Student: What surface of the target does this binder cover?

Tutor: The target is a bacterial ketopantoate reductase C-terminal domain-containing protein. The 89-residue minibinder covers a largely helical, hydrophobic patch bordered by charged side chains. Every structure and effect on binding here is a computed guess, presumably a sensible one, and none is measured.

Student: Here is the target sequence: MKILKNPFWEKFLLISAFSGVGAVTRVPIGIIRSFPETRKLLNDAMKEVMQVANARGVNLDQISLKKTWDFFDNLPPQGTASMQRDIMDGKPSELESQTGTIVRYGKESNVPTPINTFIYNSLLPVEKIARGLLNIAG

And the starting binder: ENVKEKFIKLLEKLMKKFTQDFFKDFFKDIKENISDFEFIGEKDGYLYFRFKYKGKTLILKIPLDAKNEEEFLWNVALDLLSVFLIDEQ

Predicted complex (target, then binder):
């Protein structure tokens, strides 16, 4: 696929960051956005996605970030992402296609993604367990 | 009991609820391009739907724990964003 269009990246900015932060924090958006530490975490995770998008020729900027925060700030406080729910339930999730994509695109574009990489690495074992690809004898 | 007609009505509610062009265009595109929409089951607190969008088969999984229509509509919006994110890659 050539350069992805802005509509994809606007969705990806919103969903991938929310899903990753939601999956590692295991709390709904109401807590994520109101707790200063997780609000910063979500914001910083989104900035990495924006940097990756920009390195790939997609113009995501502070207007894009503000629109995404408007969505999150209007979301009912119990809101959770699909990937987050699957991981919390011990089920196969979209980890590879969402957070994993940020990590891969960052590497390809020489853009650091430390927050998304931490999230991806932290969730990868439980994802493999859910898929039957890793087992803990006990 | 036409599941597709009920889903189209739901998309129309989402288009009225979300006034930013990005969301309206997104829900409109789904409305205009889905076929074979069917309910395939309820499991572990989720409703599962299967449908086709521009030749690709997609699964929509919606949690049942919404306390009111507002929460339900937001859940559907989030899950649709997730489903269509994967298939655009």

What happens when binder Glu88, in the terminal loop, goes to Thr?

Tutor: That is expected to enhance affinity, and it becomes the running best. Threonine still touches target Phe8 but gives up a salt bridge to target Lys11, so the contacts don't explain the gain.

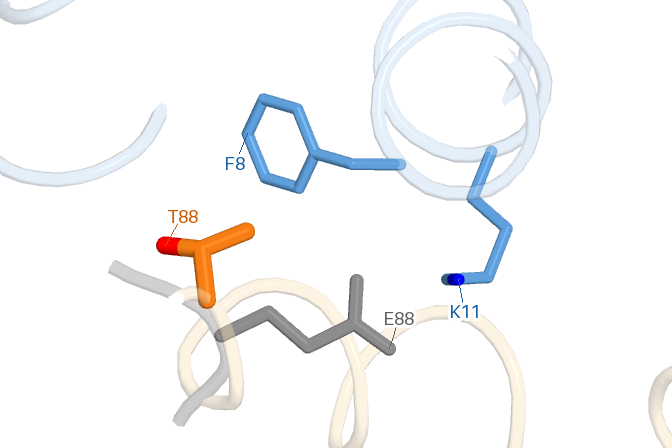
Glu88 to Thr, with the old side chain gray, the new one orange, and target Phe8 and Lys11 blue. The close-ups each come from a single predicted structure, whose polar contacts are dashed; some don't hold up in repeat predictions, and the text doesn't count them.

Student: What about Leu78 to Ser, Leu81 to Phe and Phe84 to Tyr, in the binder's third helix?

Tutor: They are predicted to be very harmful, leaving no reliable placement for the binder. Leu78 normally rests on target Phe18, Phe71 and Leu75, and Leu81 on target Lys11, Leu14, Ile15 and Phe71. Reshaping that hydrophobic core may be costly, but this trial cannot assign blame.

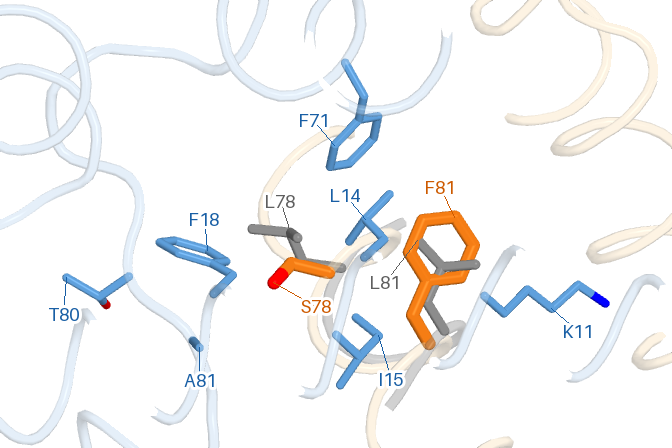
Leu78 to Ser and Leu81 to Phe, with target Ile15, Phe18 and Phe71.

Student: And Phe22 to Val, in the second helix?

Tutor: Affinity is expected to fall sharply. Valine keeps target Pro7 and Glu10 but misses Lys11, and binder Leu81 slips off target Leu14. The ring's reach probably matters.

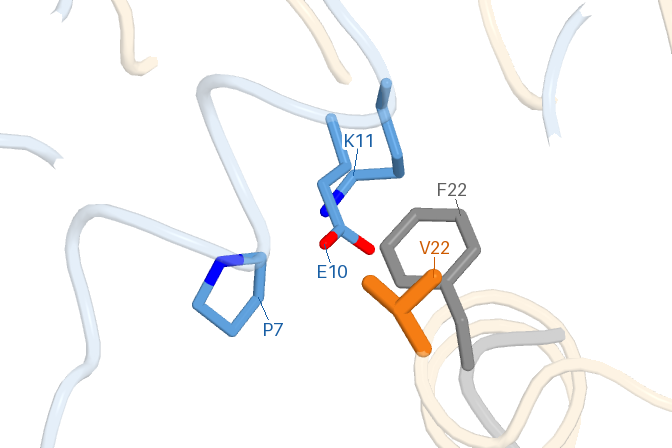
Phe22 to Val, with target Pro7, Glu10 and Lys11.

Student: What does Phe84 to Tyr do alone?

Tutor: It is predicted to be very harmful, with no dependable bound structure. Phe84 only grazes target Lys11, so the contacts don't explain why a hydroxyl costs so much. This substitution could account for the earlier triple by itself.

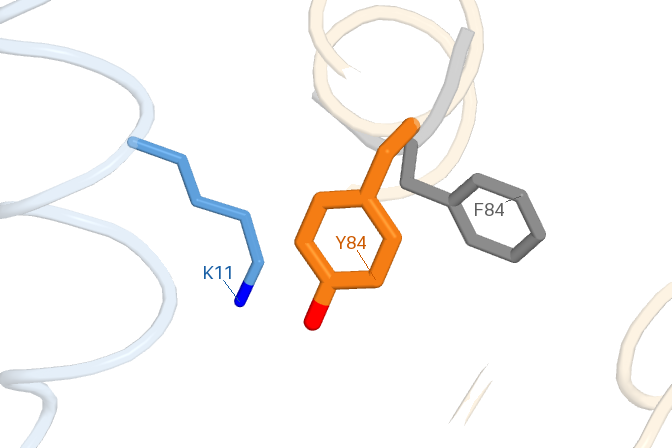
Phe84 to Tyr, with target Lys11.

Student: Suppose Met15 goes to Leu in the first helix, Trp74 to His in the third, and Leu85 to Val just beyond?

Tutor: That is expected to reduce affinity greatly. Histidine hydrogen-bonds to the backbone of target Asn74 but loses target Phe71, while valine no longer reaches target Gln98. The smaller side chains probably cover too little. Position 15 has no stable contact either way.

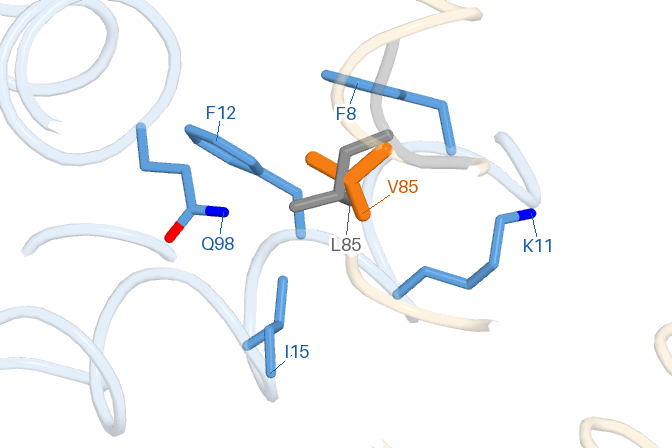
Leu85 to Val, with target Phe12, Ile15 and Gln98.

Student: How about Phe23 to Trp, Lys61 to Pro and Glu71 to Tyr?

Tutor: The set is predicted to be very harmful, and the binder's position becomes uncertain. Proline removes the charge that pairs with target Asp86 and may distort the binder's third strand. Larger rings might also fit poorly where Phe23 meets target Leu14 and Phe71, and where Glu71 meets target Pro76.

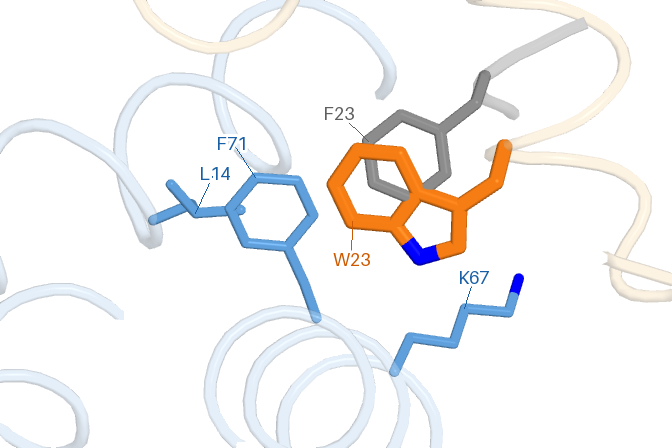
Phe23 to Trp, with target Leu14, Lys67 and Phe71.

Student: And Phe23 to His, Trp74 to Leu and Phe84 to Gln?

Tutor: A large reduction in affinity is expected, with no trustworthy complex. Trp74 ordinarily spans target Phe71, Asn74, Leu75 and Pro76, and replacing it along with both phenylalanines plausibly removes too much nonpolar surface.

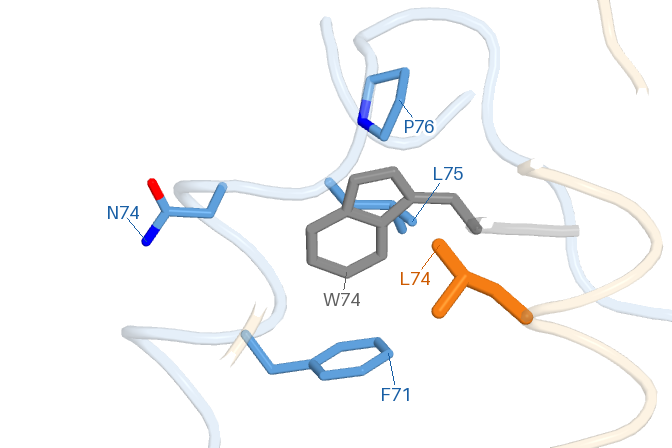
Trp74 to Leu, overlaid on the earlier pose, with target Phe71, Asn74, Leu75 and Pro76.

Student: What about Thr88 to Arg?

Tutor: It is predicted to be harmful. Arginine still lies against target Phe8, and binder Leu85 gains that contact too, so the contacts offer no clear reason.

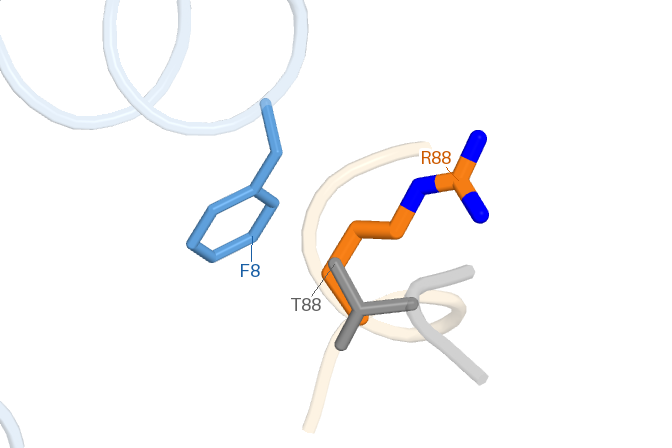
Thr88 to Arg, with target Phe8.

Student: How do Asp25 to Glu, Tyr46 to Glu and Ser82 to Asp fare?

Tutor: Together they are expected to enhance affinity, and all join the running best. On the second strand, Glu46 turns a hydrogen bond with target Arg85 into a salt bridge. On the third helix, where serine made only glancing contact, Asp82 meets target Ile15 and hydrogen-bonds to target Gln98, despite the like charge of target Glu94 nearby. Position 25 has no lasting contact. The new polar pairings may explain the gain, though neither is isolated.

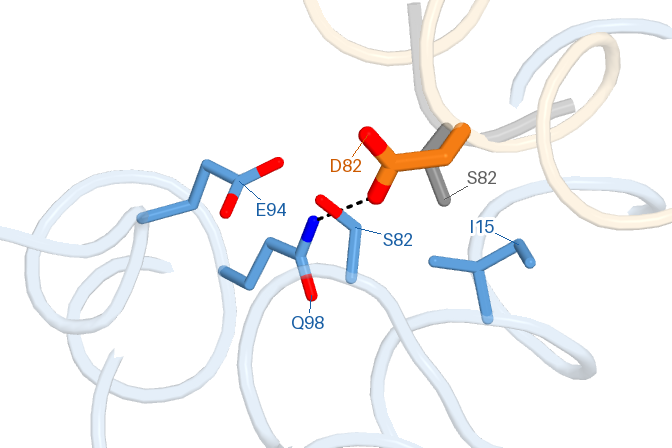
Binder Ser82 to Asp, with target Ile15, Ser82, Glu94 and Gln98.

Student: What of Gln20 to Met, in a loop, with Trp74 to Tyr and Thr88 to Glu?

Tutor: They are predicted to be very harmful. Methionine loses a hydrogen bond to the backbone of target Lys67. Tyrosine keeps tryptophan's partners and Glu88 pairs with target Lys11, but binder Leu81 comes away from target Ile15 and Phe71, suggesting a loosened core.

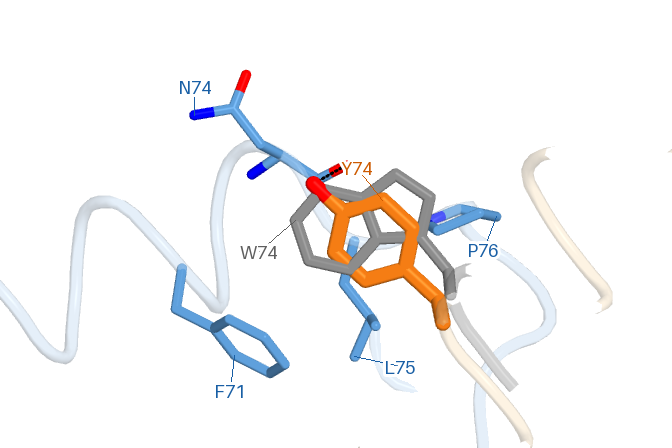
Trp74 to Tyr, with target Phe71, Asn74, Leu75 and Pro76.

Student: And Thr88 to Glu alone?

Tutor: It is predicted to be harmless, with no real gain, so threonine stays. Threonine only brushes target Phe8 here, and glutamate finds no consistent partner. That points toward positions 20 and 74 for the previous loss.

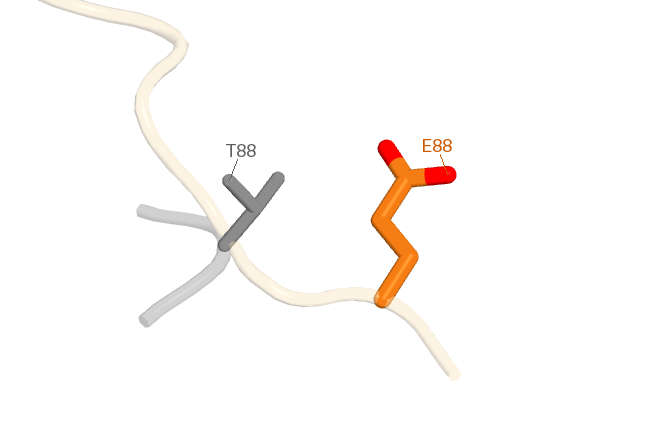
Thr88 to Glu, with the old binder overlaid on the new pose and no target residue close enough to draw.

Student: What about Gln20 to Lys, Phe23 to Met and Thr88 to Ala?

Tutor: This trial is expected to reduce affinity. Lys20 leaves target Lys67, perhaps through charge repulsion, and Met23 scarcely reaches target Phe71, where the ring covered both it and target Leu14. Ala88 touches target Phe8, apparently without compensating.

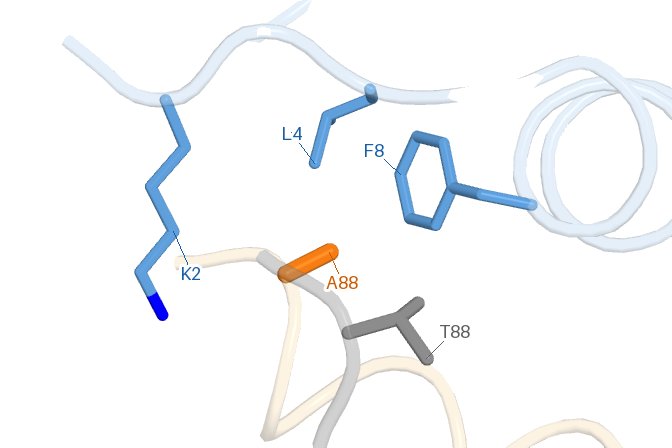
Thr88 to Ala, with target Lys2, Leu4 and Phe8.

Student: And Trp74 to Tyr, Asp82 to Ser and Leu85 to Val?

Tutor: The combination is predicted to be harmful. Serine forfeits the hydrogen bond to target Gln98, and valine loses target Phe8 and Gln98. As in the other Tyr74 variant, binder Leu81 leaves target Phe71. The smaller residues probably fit less snugly.

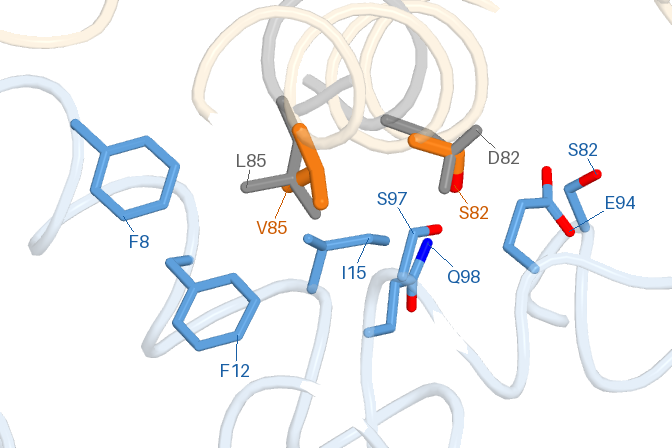
Leu85 to Val and Asp82 to Ser, with target Phe8, Phe12, Ile15 and Gln98.

Student: What happens with Gln20 to Arg, Phe22 to Asn and Glu71 to Tyr?

Tutor: Affinity is expected to drop steeply, and no convincing arrangement emerges. Arginine may repel target Lys67, asparagine removes the ring lying on target Pro7, Glu10 and Lys11, and tyrosine could crowd target Pro76.

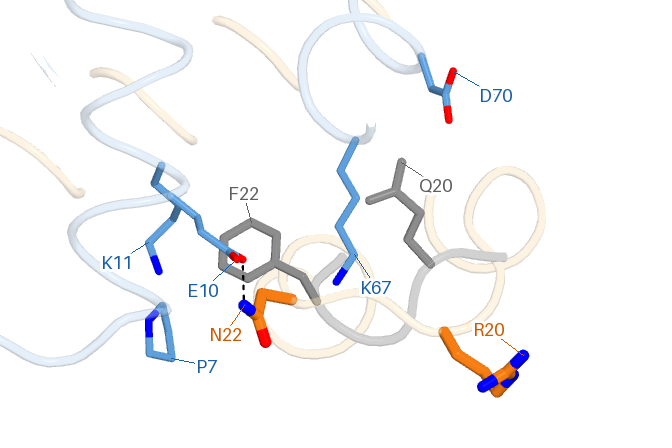
Phe22 to Asn and Gln20 to Arg, with target Pro7, Glu10, Lys11 and Lys67.

Student: And with Phe22 to Leu, Leu78 to Gln and Leu85 to Phe?

Tutor: These are predicted to be very harmful, and the binder cannot be placed with confidence. One possible cause is glutamine's polar amide facing target Phe18, Phe71 and Leu75, whose side chains offer it no good hydrogen bond.

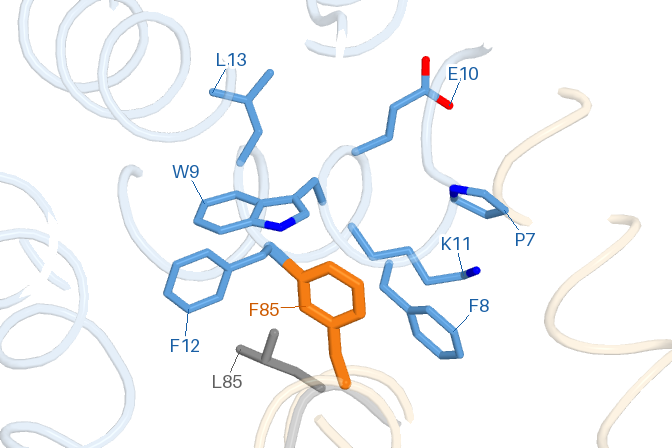
Leu85 to Phe, with target Phe8, Lys11 and Phe12.

Student: How about Asp44 to Tyr, in a loop, with Glu71 to Ser and Leu85 to Trp?

Tutor: They are expected to reduce affinity greatly, leaving the bound geometry unclear. Tyrosine cannot keep Asp44's salt bridge to target Lys91, and tryptophan may be too bulky for leucine's place among target Phe8, Phe12, Ile15 and Gln98.

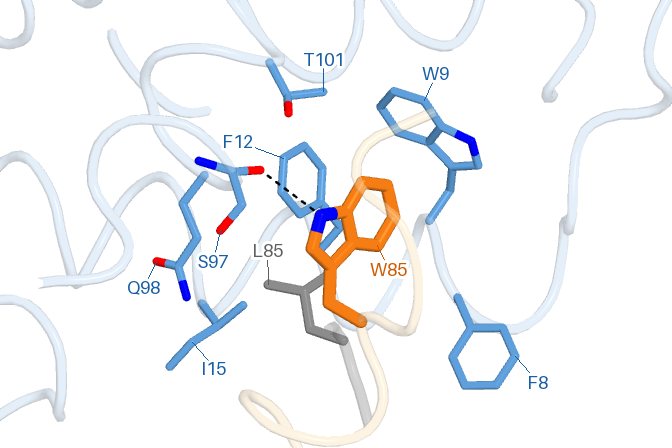
Leu85 to Trp, with target Phe8, Phe12, Ile15 and Gln98.

Student: What about Gln20 to Tyr, Phe22 to Asn and, at the chain's tip, Gln89 to Leu?

Tutor: That is predicted to be harmful. Asn22 hydrogen-bonds to target Pro7, Glu10 and Lys11, and Leu89 settles against target Phe8 and Ser97. However, Tyr20 loses the backbone bond to target Lys67, and binder Phe84 leaves target Lys11. The new bonds may not repay the lost aromatic packing.

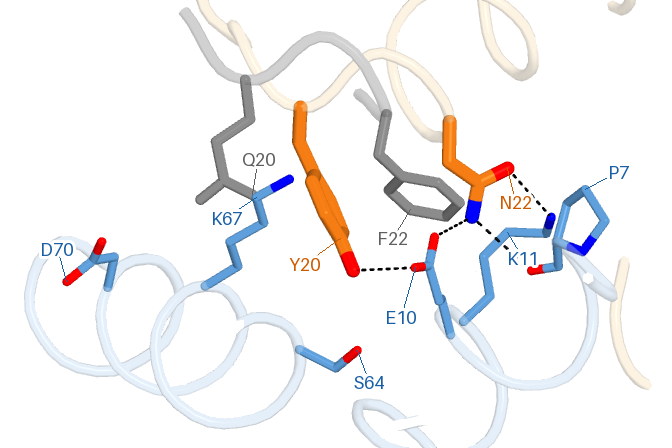
Phe22 to Asn and Gln20 to Tyr, with target Pro7, Glu10, Lys11 and Lys67.

Student: And Phe23 to Arg, Asp79 to Glu and Leu85 to Tyr?

Tutor: A large loss of affinity is expected. Arg23 loses target Leu14, and binder Gln20 leaves target Lys67. Glu79 preserves the salt bridge to target Arg85, while Tyr85 keeps leucine's partners and bonds to the backbone of target Ser97. A charge beside target Phe71 is a plausible culprit, but it is not tested alone.

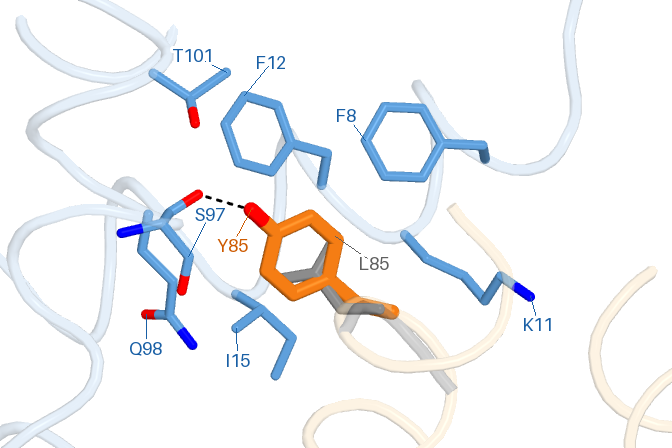
Leu85 to Tyr, with target Phe8, Phe12, Ser97 and Gln98.

Student: What do Lys61 to Arg, Asp79 to Glu and Thr88 to Glu do?

Tutor: They are predicted to be helpful, and all enter the running best. Arg61 keeps the salt bridge to target Asp86, though it sits near target Arg85, which Glu79 still engages. Glu88 only skims the surface. Binder Asp82 gains a hydrogen bond to target Ser82, while binder Gln20 loses its bond to target Lys67. Longer side chains may pair the charges more comfortably, but the credit belongs to the set.

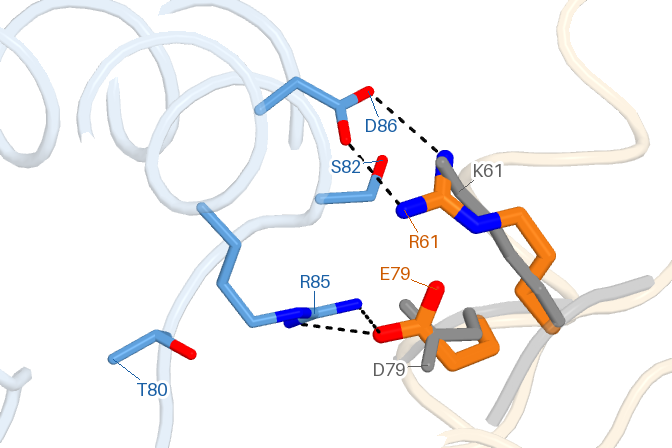
Lys61 to Arg and Asp79 to Glu, with target Thr80, Ser82, Arg85 and Asp86.

Student: Which design is best overall?

Tutor: That one, which is predicted to bind far better than the start. It carries Asp25 to Glu, Tyr46 to Glu, Lys61 to Arg, Asp79 to Glu and Ser82 to Asp, with position 88 back at glutamate.

Its sequence is: ENVKEKFIKLLEKLMKKFTQDFFKEFFKDIKENISDFEFIGEKDGELYFRFKYKGKTLILRIPLDAKNEEEFLWNVALELLDVFLIDEQ

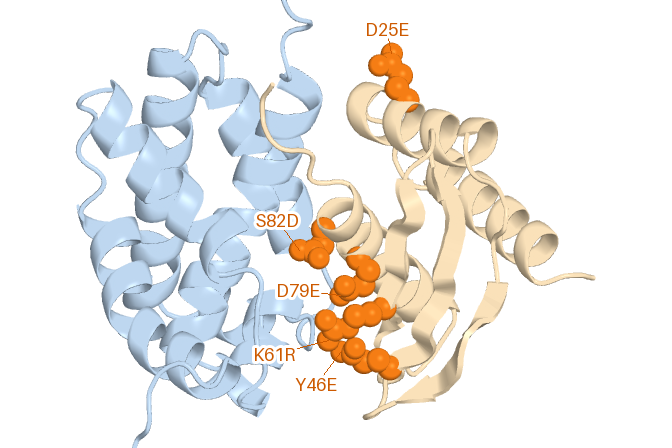
The final complex, with the target pale blue, the binder pale orange, and side chains that differ from the start as orange spheres.

Student: So what does this target want from a binder?

Tutor: The predictions favor a preserved hydrophobic center: binder Phe23, Trp74, Leu78 and Leu81 around target Phe71, binder Leu85 against target Phe12 and Ile15, and binder Phe22 and Phe84 by target Lys11. Single substitutions support only those last two directly.

Around that center, they favor acidic binder residues at 46 and 79 for target Arg85 and at 44 for target Lys91, a basic one at 61 for target Asp86, and aspartate at 82 for target Gln98. Binder position 88 accepts threonine or glutamate.

They argue against arginine at 88, tyrosine at 84, and combinations that shrink, enlarge or add polarity to the hydrophobic anchors.